The target is an ArsR family transcriptional regulator from Methylobacteriaceae.

Target sequence: MNDDAALSMLVALAQETRLAVLLTLLRHLPDGVSAGRLAEAVGCAPSTLSFHVQHLAGAGLVRSHRQAQSVVYFAVPDTVGGLTTFLTRECCQGRPESCGLPPVGRMTQGQGCS

Starting binder sequence: SFRMARKFFRRLRRNGDLSDRTEKFATAAENDDPAAFDAHLAALENDEDPGFRRIMRPILFALKMLDRRAQ

The predicted pose of the binder on its target:
Amino acid sequence: MNDDAALSMLVALAQETRLAVLLTLLRHLPDGVSAGRLAEAVGCAPSTLSFHVQHLAGAGLVRSHRQAQSVVYFAVPDTVGGLTTFLTRECCQGRPESCGLPPVGRMTQGQGCS
Amino acid sequence: SFRMARKFFRRLRRNGDLSDRTEKFATAAENDDPAAFDAHLAALENDEDPGFRRIMRPILFALKMLDRRAQ
Repeated sequence: MNDDAALSMLVALAQETRLAVLLTLLRHLPDGVSAGRLAEAVGCAPSTLSFHVQHLAGAGLVRSHRQAQSVVYFAVPDTVGGLTTFLTRECCQGRPESCGLPPVGRMTQGQGCS
Repeated sequence: SFRMARKFFRRLRRNGDLSDRTEKFATAAENDDPAAFDAHLAALENDEDPGFRRIMRPILFALKMLDRRAQ
């Protein structure tokens, strides 16, 4: 992963609603969350959710699956893991605590970064 | 250098995501002022908005790391 890809992901996560969306989706893996339930869970209007999800999808953090007349969203765990690995390896020299990251891969349960 | 940080804040501004709280970091990056940037980062411990701190602190550290590797 290059610097521009990492930057795009950071931009996508630099908003409270978008972070809440990603964390909610990570908690539900391997299942997805319908657009209606996701909007309710993060406390925003459906059109606002759609706007934020487009930003996350543009960064590769989220994908969608159309199911009849519903849309179901999924976190893309490989993309989140790729960002974490990039930051730990390239920026923290393998010491994530020096970057304010957890010292080991505490995300084994599908939780996002904290 | 604040090359990656400037790109980040310019994208946030274009997206309408740049808040008053992030504006001071954007200003420090545009002025190439690492002392101001670091002072603002330290002040996050006292920020009245824990949600902002939870979200922006890891991102701001990541931006410092990306800019440091470009040296």

All structures here were computed, and every statement about binding is a prediction from those models rather than a measurement.

## Design 1: position 66

Changing the binder's Leu66 to Ile left predicted binding unchanged. In helix 4, leucine had rested against target Phe86 and Cys91, whereas isoleucine reached only Cys91. Binder Ala62 also lost its contacts, and binder Lys7 its salt bridge, at no apparent cost. The starting binder remained the template for further changes.

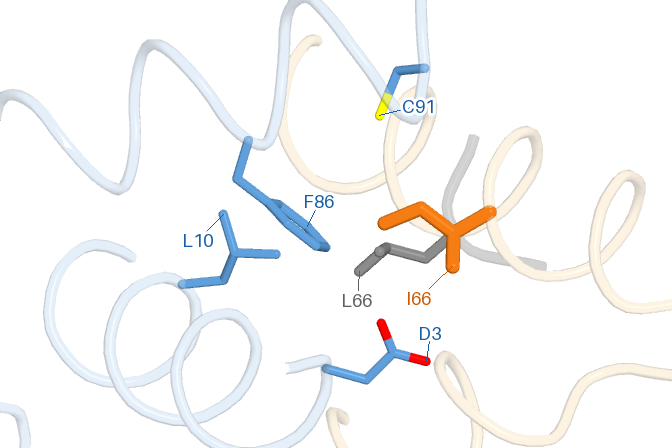
Leu66 to Ile near target Phe86 and Cys91, with the old side chain gray, the new one orange and target residues blue. Here and below, any dashes link polar atoms that lie close in one sampled model; the discussion ignores those that don't recur across predictions.

## Design 2: position 8

With Phe8 changed to Ile, the binder was predicted to bind far worse. From helix 1, the ring had covered a nonpolar patch formed by target Leu7, Leu10, Val11 and Ala14. The variant could not be placed reliably on the target, suggesting that a smaller, branched side chain could not fill this site.

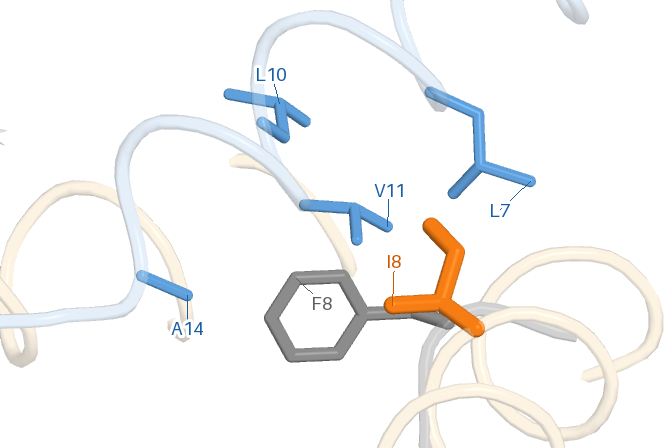
Phe8 to Ile, overlaid on the template's pose, with target Leu7, Leu10, Val11 and Ala14.

## Design 3: positions 54 and 61

Arg54 to Asn and Phe61 to Leu together made no real difference to predicted binding. Both helix 4 residues had been peripheral, with Arg54 grazing target Leu19 and Leu23 and Phe61 grazing target Cys99. Neither replacement held a contact, and the pair was not kept.

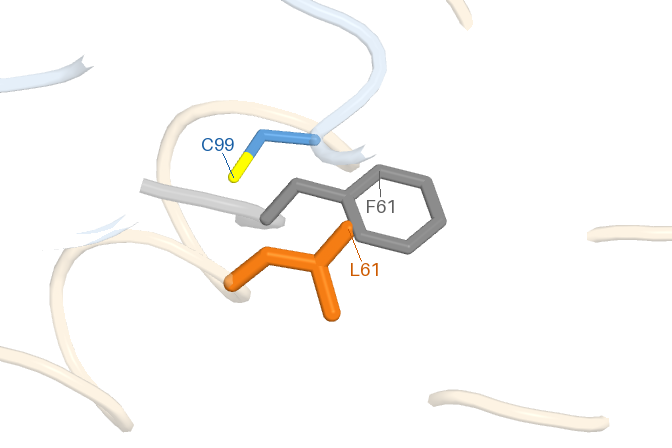
Phe61 to Leu beside target Cys99.

## Design 4: position 8

Phe8 to Arg sharply reduced predicted binding, and the model found no dependable arrangement for the complex. Arginine is long but charged, so it was probably a poor partner for the target leucines and valine that the ring had covered.

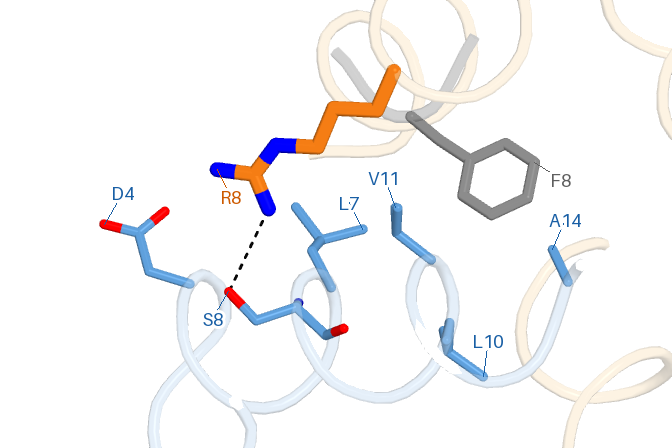
Phe8 to Arg with target Leu7, Leu10, Val11 and Ala14.

## Design 5: position 62

Ala62 to Ile improved predicted binding. This helix 4 position faced target Leu10 and Leu87 both before and after, so the larger nonpolar side chain probably filled the space between them more fully. Binder Lys7, Leu12 and Met65 lost some contact, but the design still became the template.

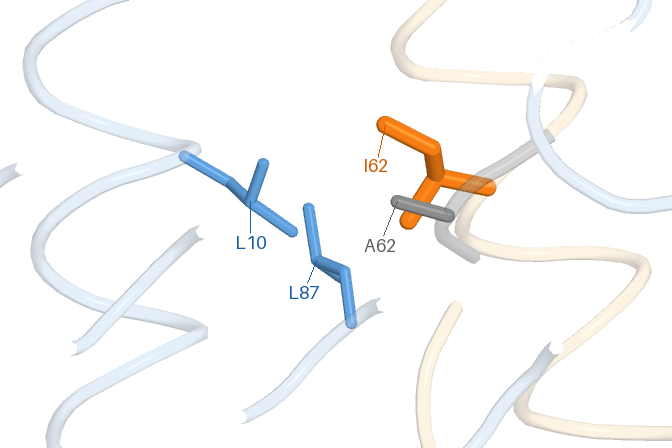
Ala62 to Ile with target Leu10 and Leu87.

## Design 6: position 18

After Leu18 was changed to Phe, the binder was predicted to bind better. Neither residue at this loop position made lasting contact with the target, so the contacts did not explain the gain. Phe18 joined Ile62 in the template.

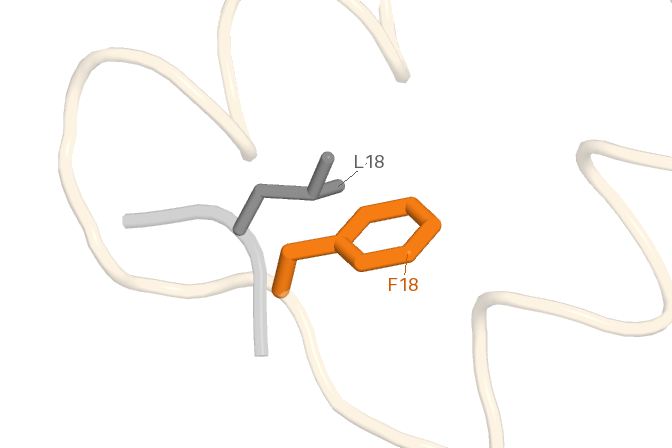
Leu18 to Phe, with no target residue close enough to show.

## Design 7: positions 42 and 69

Ala42 to Ser combined with Arg69 to Ile made the binder much less likely to bind, by the model. Position 42, in helix 3, stayed clear of the target. Arg69, in the tail after helix 4, had formed salt bridges with target Asp3 and Glu90, while isoleucine merely brushed Glu90. Losing that charge pairing was the likelier cause, although neither change was tried alone.

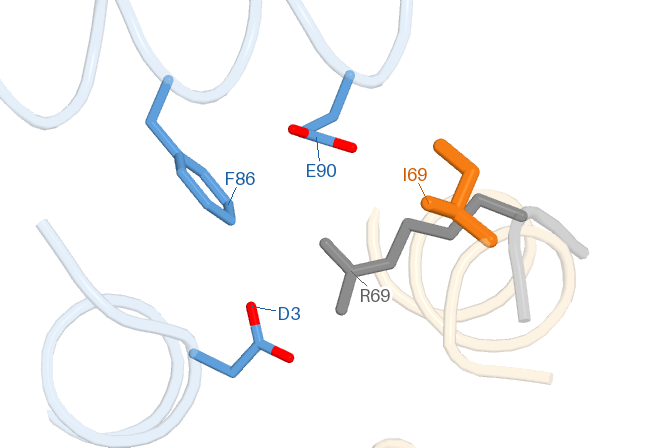
Arg69 to Ile with target Asp3, Phe86 and Glu90.

## Design 8: position 70

Predicted binding held steady when Ala70 became Gln. Alanine had not engaged the target, and glutamine added a hydrogen bond to target Asp3. Such a bond from a chain end may gain little because water competes for both partners. The template kept alanine.

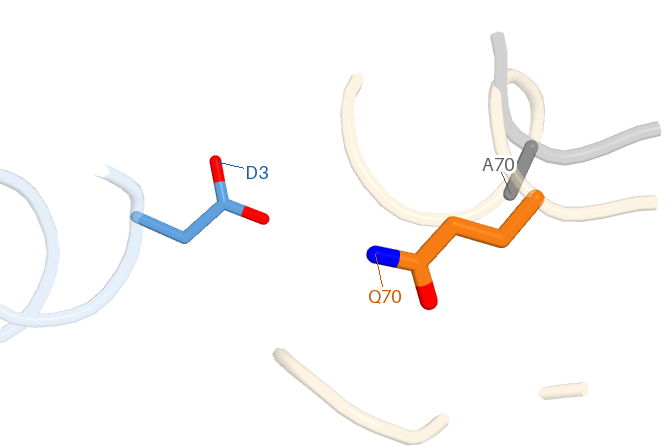
Ala70 to Gln beside target Asp3.

## Design 9: position 7

Lys7 to Val had no clear effect on predicted binding. In the template, this helix 1 lysine again formed its salt bridge with target Asp4 and leaned on target Leu7. Valine retained only the Leu7 contact, so the salt bridge seemed dispensable. The change was not adopted.

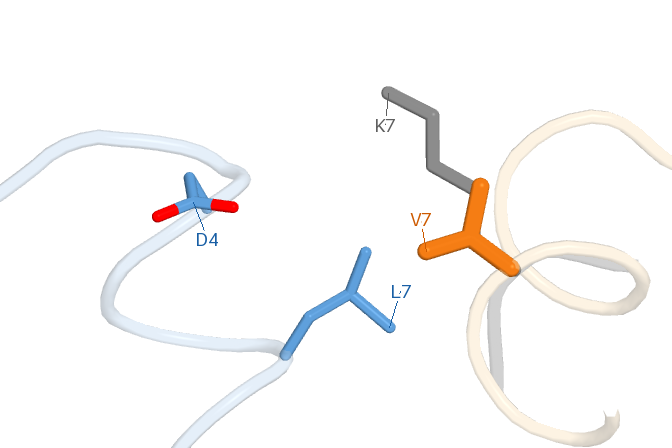
Lys7 to Val with target Asp4 and Leu7.

## Design 10: position 61

With Phe61 changed to Tyr, the binder was predicted to bind about as well as the template. The faint contact with target Cys99 faded, and the added hydroxyl found no regular partner on the target. Phenylalanine stayed.

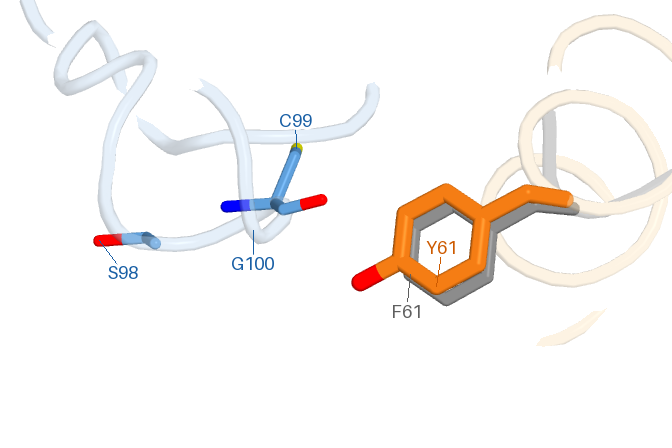
Phe61 to Tyr near target Ser98, Cys99 and Gly100.

## Design 11: positions 61 and 70

Pairing Phe61 to Leu with Ala70 to Gln left predicted binding where it was. Leucine gave up the marginal contact with target Cys99, and glutamine again hydrogen-bonded to target Asp3. Neither interaction appeared to matter much, and neither change was carried forward.

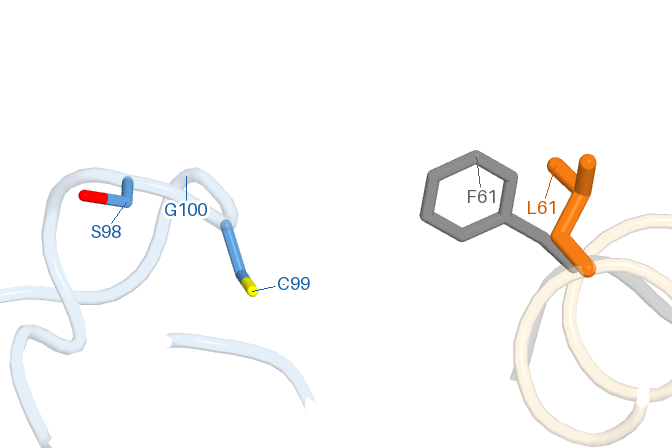
Phe61 to Leu near target Ser98, Cys99 and Gly100.

## Design 12: positions 66 and 69

Leu66 to Ile together with Arg69 to His greatly reduced predicted binding. Ile66 touched target Phe86 and Glu90 but left Cys91, and binder Ile62 lost target Leu10. Histidine, shorter than arginine and usually uncharged, traded the salt bridges to target Asp3 and Glu90 for a hydrogen bond to the Glu90 backbone and contact with Gln93. Since Ile66 alone had been tolerated in the starting binder, suspicion fell mainly on position 69.

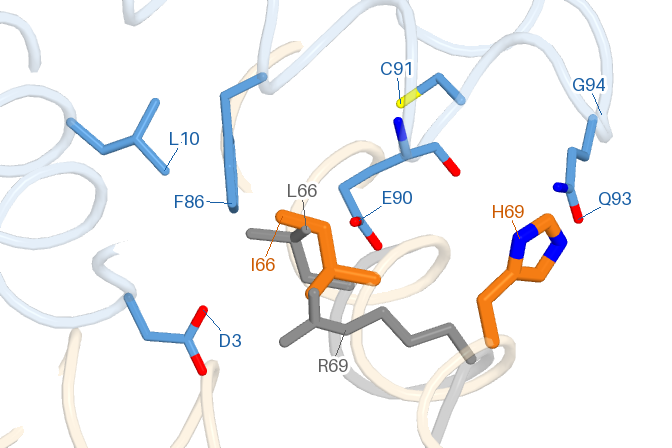
Leu66 to Ile and Arg69 to His with target Asp3, Phe86, Glu90, Cys91 and Gln93.

## Design 13: position 15

Asn15 to Leu neither improved nor reduced predicted binding. Both side chains lay against target His55 from helix 1, suggesting that this spot accepted polar and nonpolar residues alike. Binder Arg11 also gained a salt bridge to target Asp4, without evident benefit. Asparagine was retained.

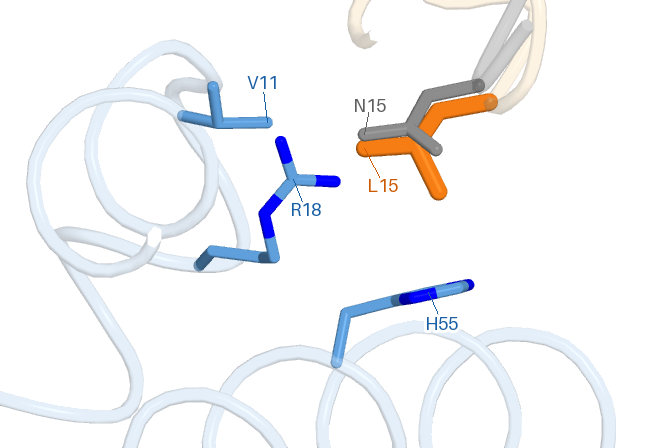
Asn15 to Leu with target Val11, Arg18 and His55.

## Design 14: position 3

Changing the binder's Arg3 to Gln left it about as likely to bind, by the model. Arginine, near the start of helix 1, had formed a salt bridge with target Asp3, and glutamine made no persistent contact. That pairing seemed expendable, perhaps because binder Arg69 also reached Asp3. The template stood.

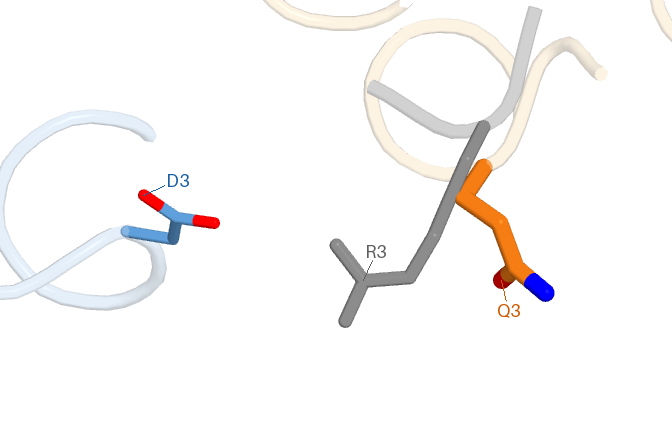
Binder Arg3 to Gln beside target Asp3.

## Design 15: position 20

Asp20 to Glu left predicted binding essentially the same. This helix 2 position did not engage the target with either residue, and the change preserved its charge. It was not kept.

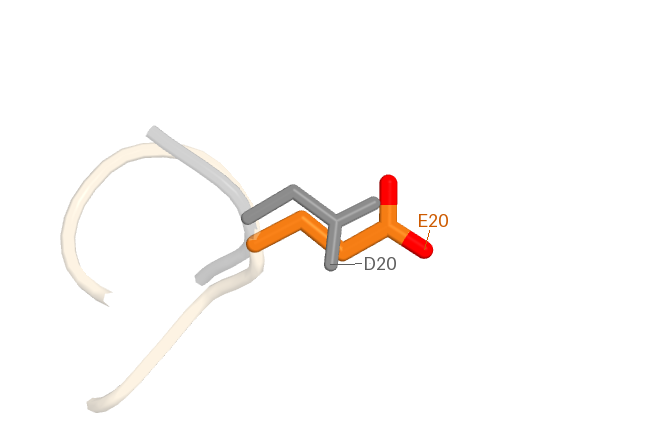
Asp20 to Glu, with no target residue within drawing range.

## Design 16: positions 4 and 47

Predicted binding improved with Met4 to Leu and Asp47 to Glu. In helix 1, methionine had touched target Asp3 and Leu7, whereas leucine touched only Asp3. Position 47, in a loop, remained out of contact. Binder Leu63 newly met target Leu10, so the binder may have settled more snugly, but the gain could not be assigned to either change. Both entered the template.

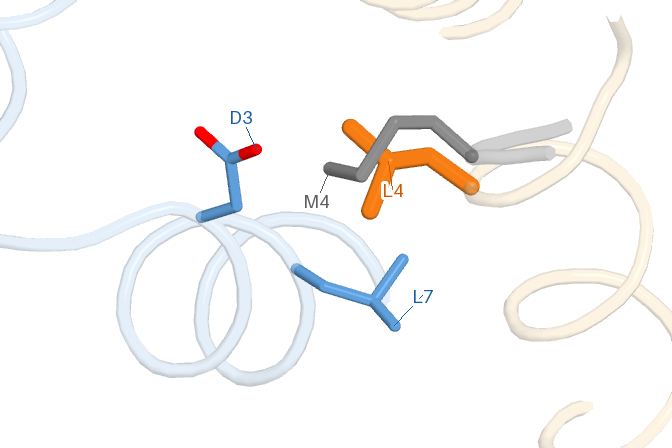
Met4 to Leu with target Asp3 and Leu7.

## Design 17: position 8

Phe8 to Ile, tried on the updated template, was again predicted to bind far worse. Without the ring against target Leu7, Leu10, Val11 and Ala14, the binder's placement became uncertain. The gains made elsewhere evidently could not compensate.

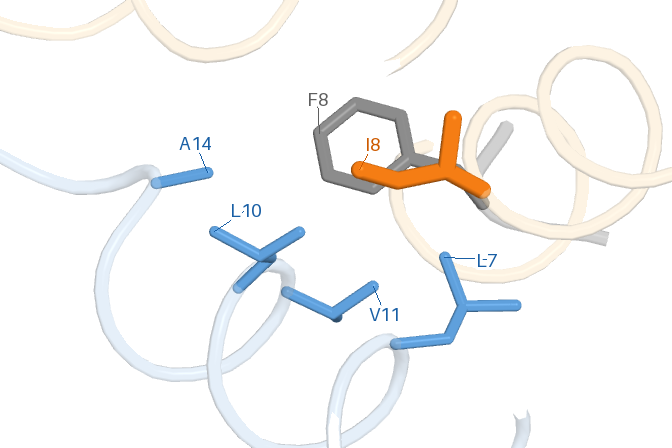
Phe8 to Ile with target Leu7, Leu10, Val11 and Ala14.

## Design 18: positions 4 and 11

Leu4 to Val with Arg11 to His caused a large drop in predicted binding. Val4 lost target Asp3 and only skimmed target Leu7. His11, also in helix 1, kept arginine's contact with target Val11 and added Leu7. Meanwhile, binder Ile59 and Leu63 both lost target Leu10. The shorter side chains may have shifted how helix 4 sat, though their separate effects were unknown.

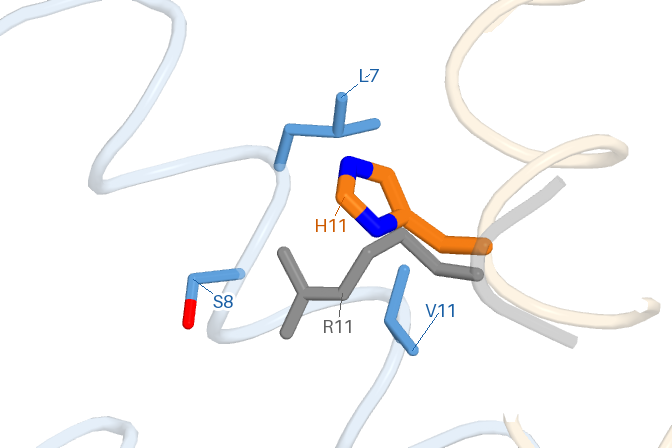
Binder Arg11 to His with target Leu7, Ser8 and Val11.

## Design 19: positions 8 and 59

With Phe8 to Met and Ile59 to Val, the binder was far less likely to bind, by the model. Of the patch that the ring had covered, methionine reached only target Val11. In helix 4, Val59 kept target Ala14 but lost Leu10, as did binder Leu63. Both changes removed nonpolar bulk near target Leu10, and either or both may have been responsible.

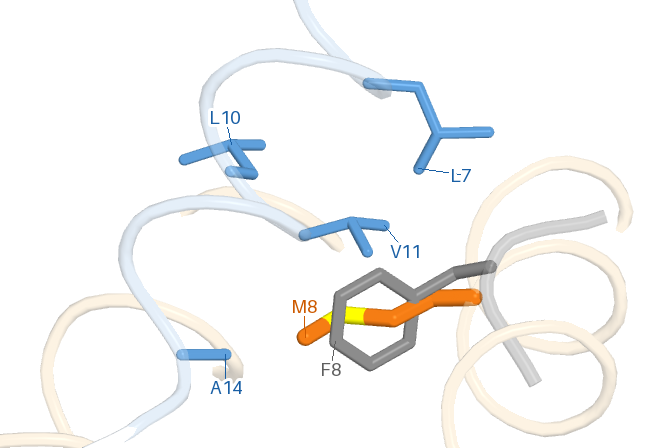
Phe8 to Met with target Leu7, Leu10, Val11 and Ala14.

## The resulting binder

Design 16 was the best overall, carrying Met4 to Leu, Leu18 to Phe, Asp47 to Glu and Ala62 to Ile. It was predicted to bind far better than the starting binder, and its interface was modeled with confidence.

Final binder sequence: SFRLARKFFRRLRRNGDFSDRTEKFATAAENDDPAAFDAHLAALENEEDPGFRRIMRPILFILKMLDRRAQ

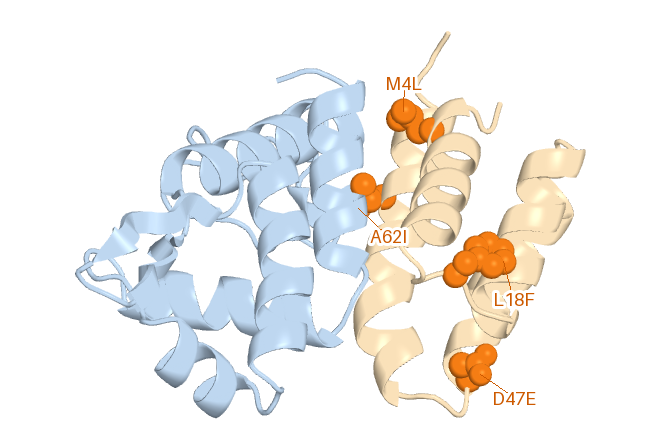
The final complex, with the target pale blue, the binder pale orange and side chains that differ from the start as orange spheres.

## What this target wants

The predictions favored close nonpolar packing from binder helices 1 and 4 around target Leu7, Leu10, Val11 and Ala14. Position 8 did best with the broad ring of phenylalanine, and position 62 preferred isoleucine to alanine against target Leu10 and Leu87. Binder Ile55, Met56, Ile59, Leu63, Met65 and Leu66 extended this nonpolar face, which ran from target Leu19 to Phe86 and Cys91.

Among the charges, the models appeared to favor arginine at binder position 69, paired with target Asp3 and Glu90, although it was only replaced alongside other changes. Binder Asp17 paired with target Arg18 but was never varied. The salt bridges from binder positions 3 and 7 were individually dispensable, and the changes at 15, 20, 54, 61 and 70 made little difference. Phe18 was favored for unclear reasons, and Leu4 and Glu47 were favored as a pair.

The predictions argued most strongly against a smaller or charged residue at position 8. They also cautioned against removing the charge at 69, and against combinations that shortened positions 4, 11 or 59 and drew helix 4 out of contact with target Leu10.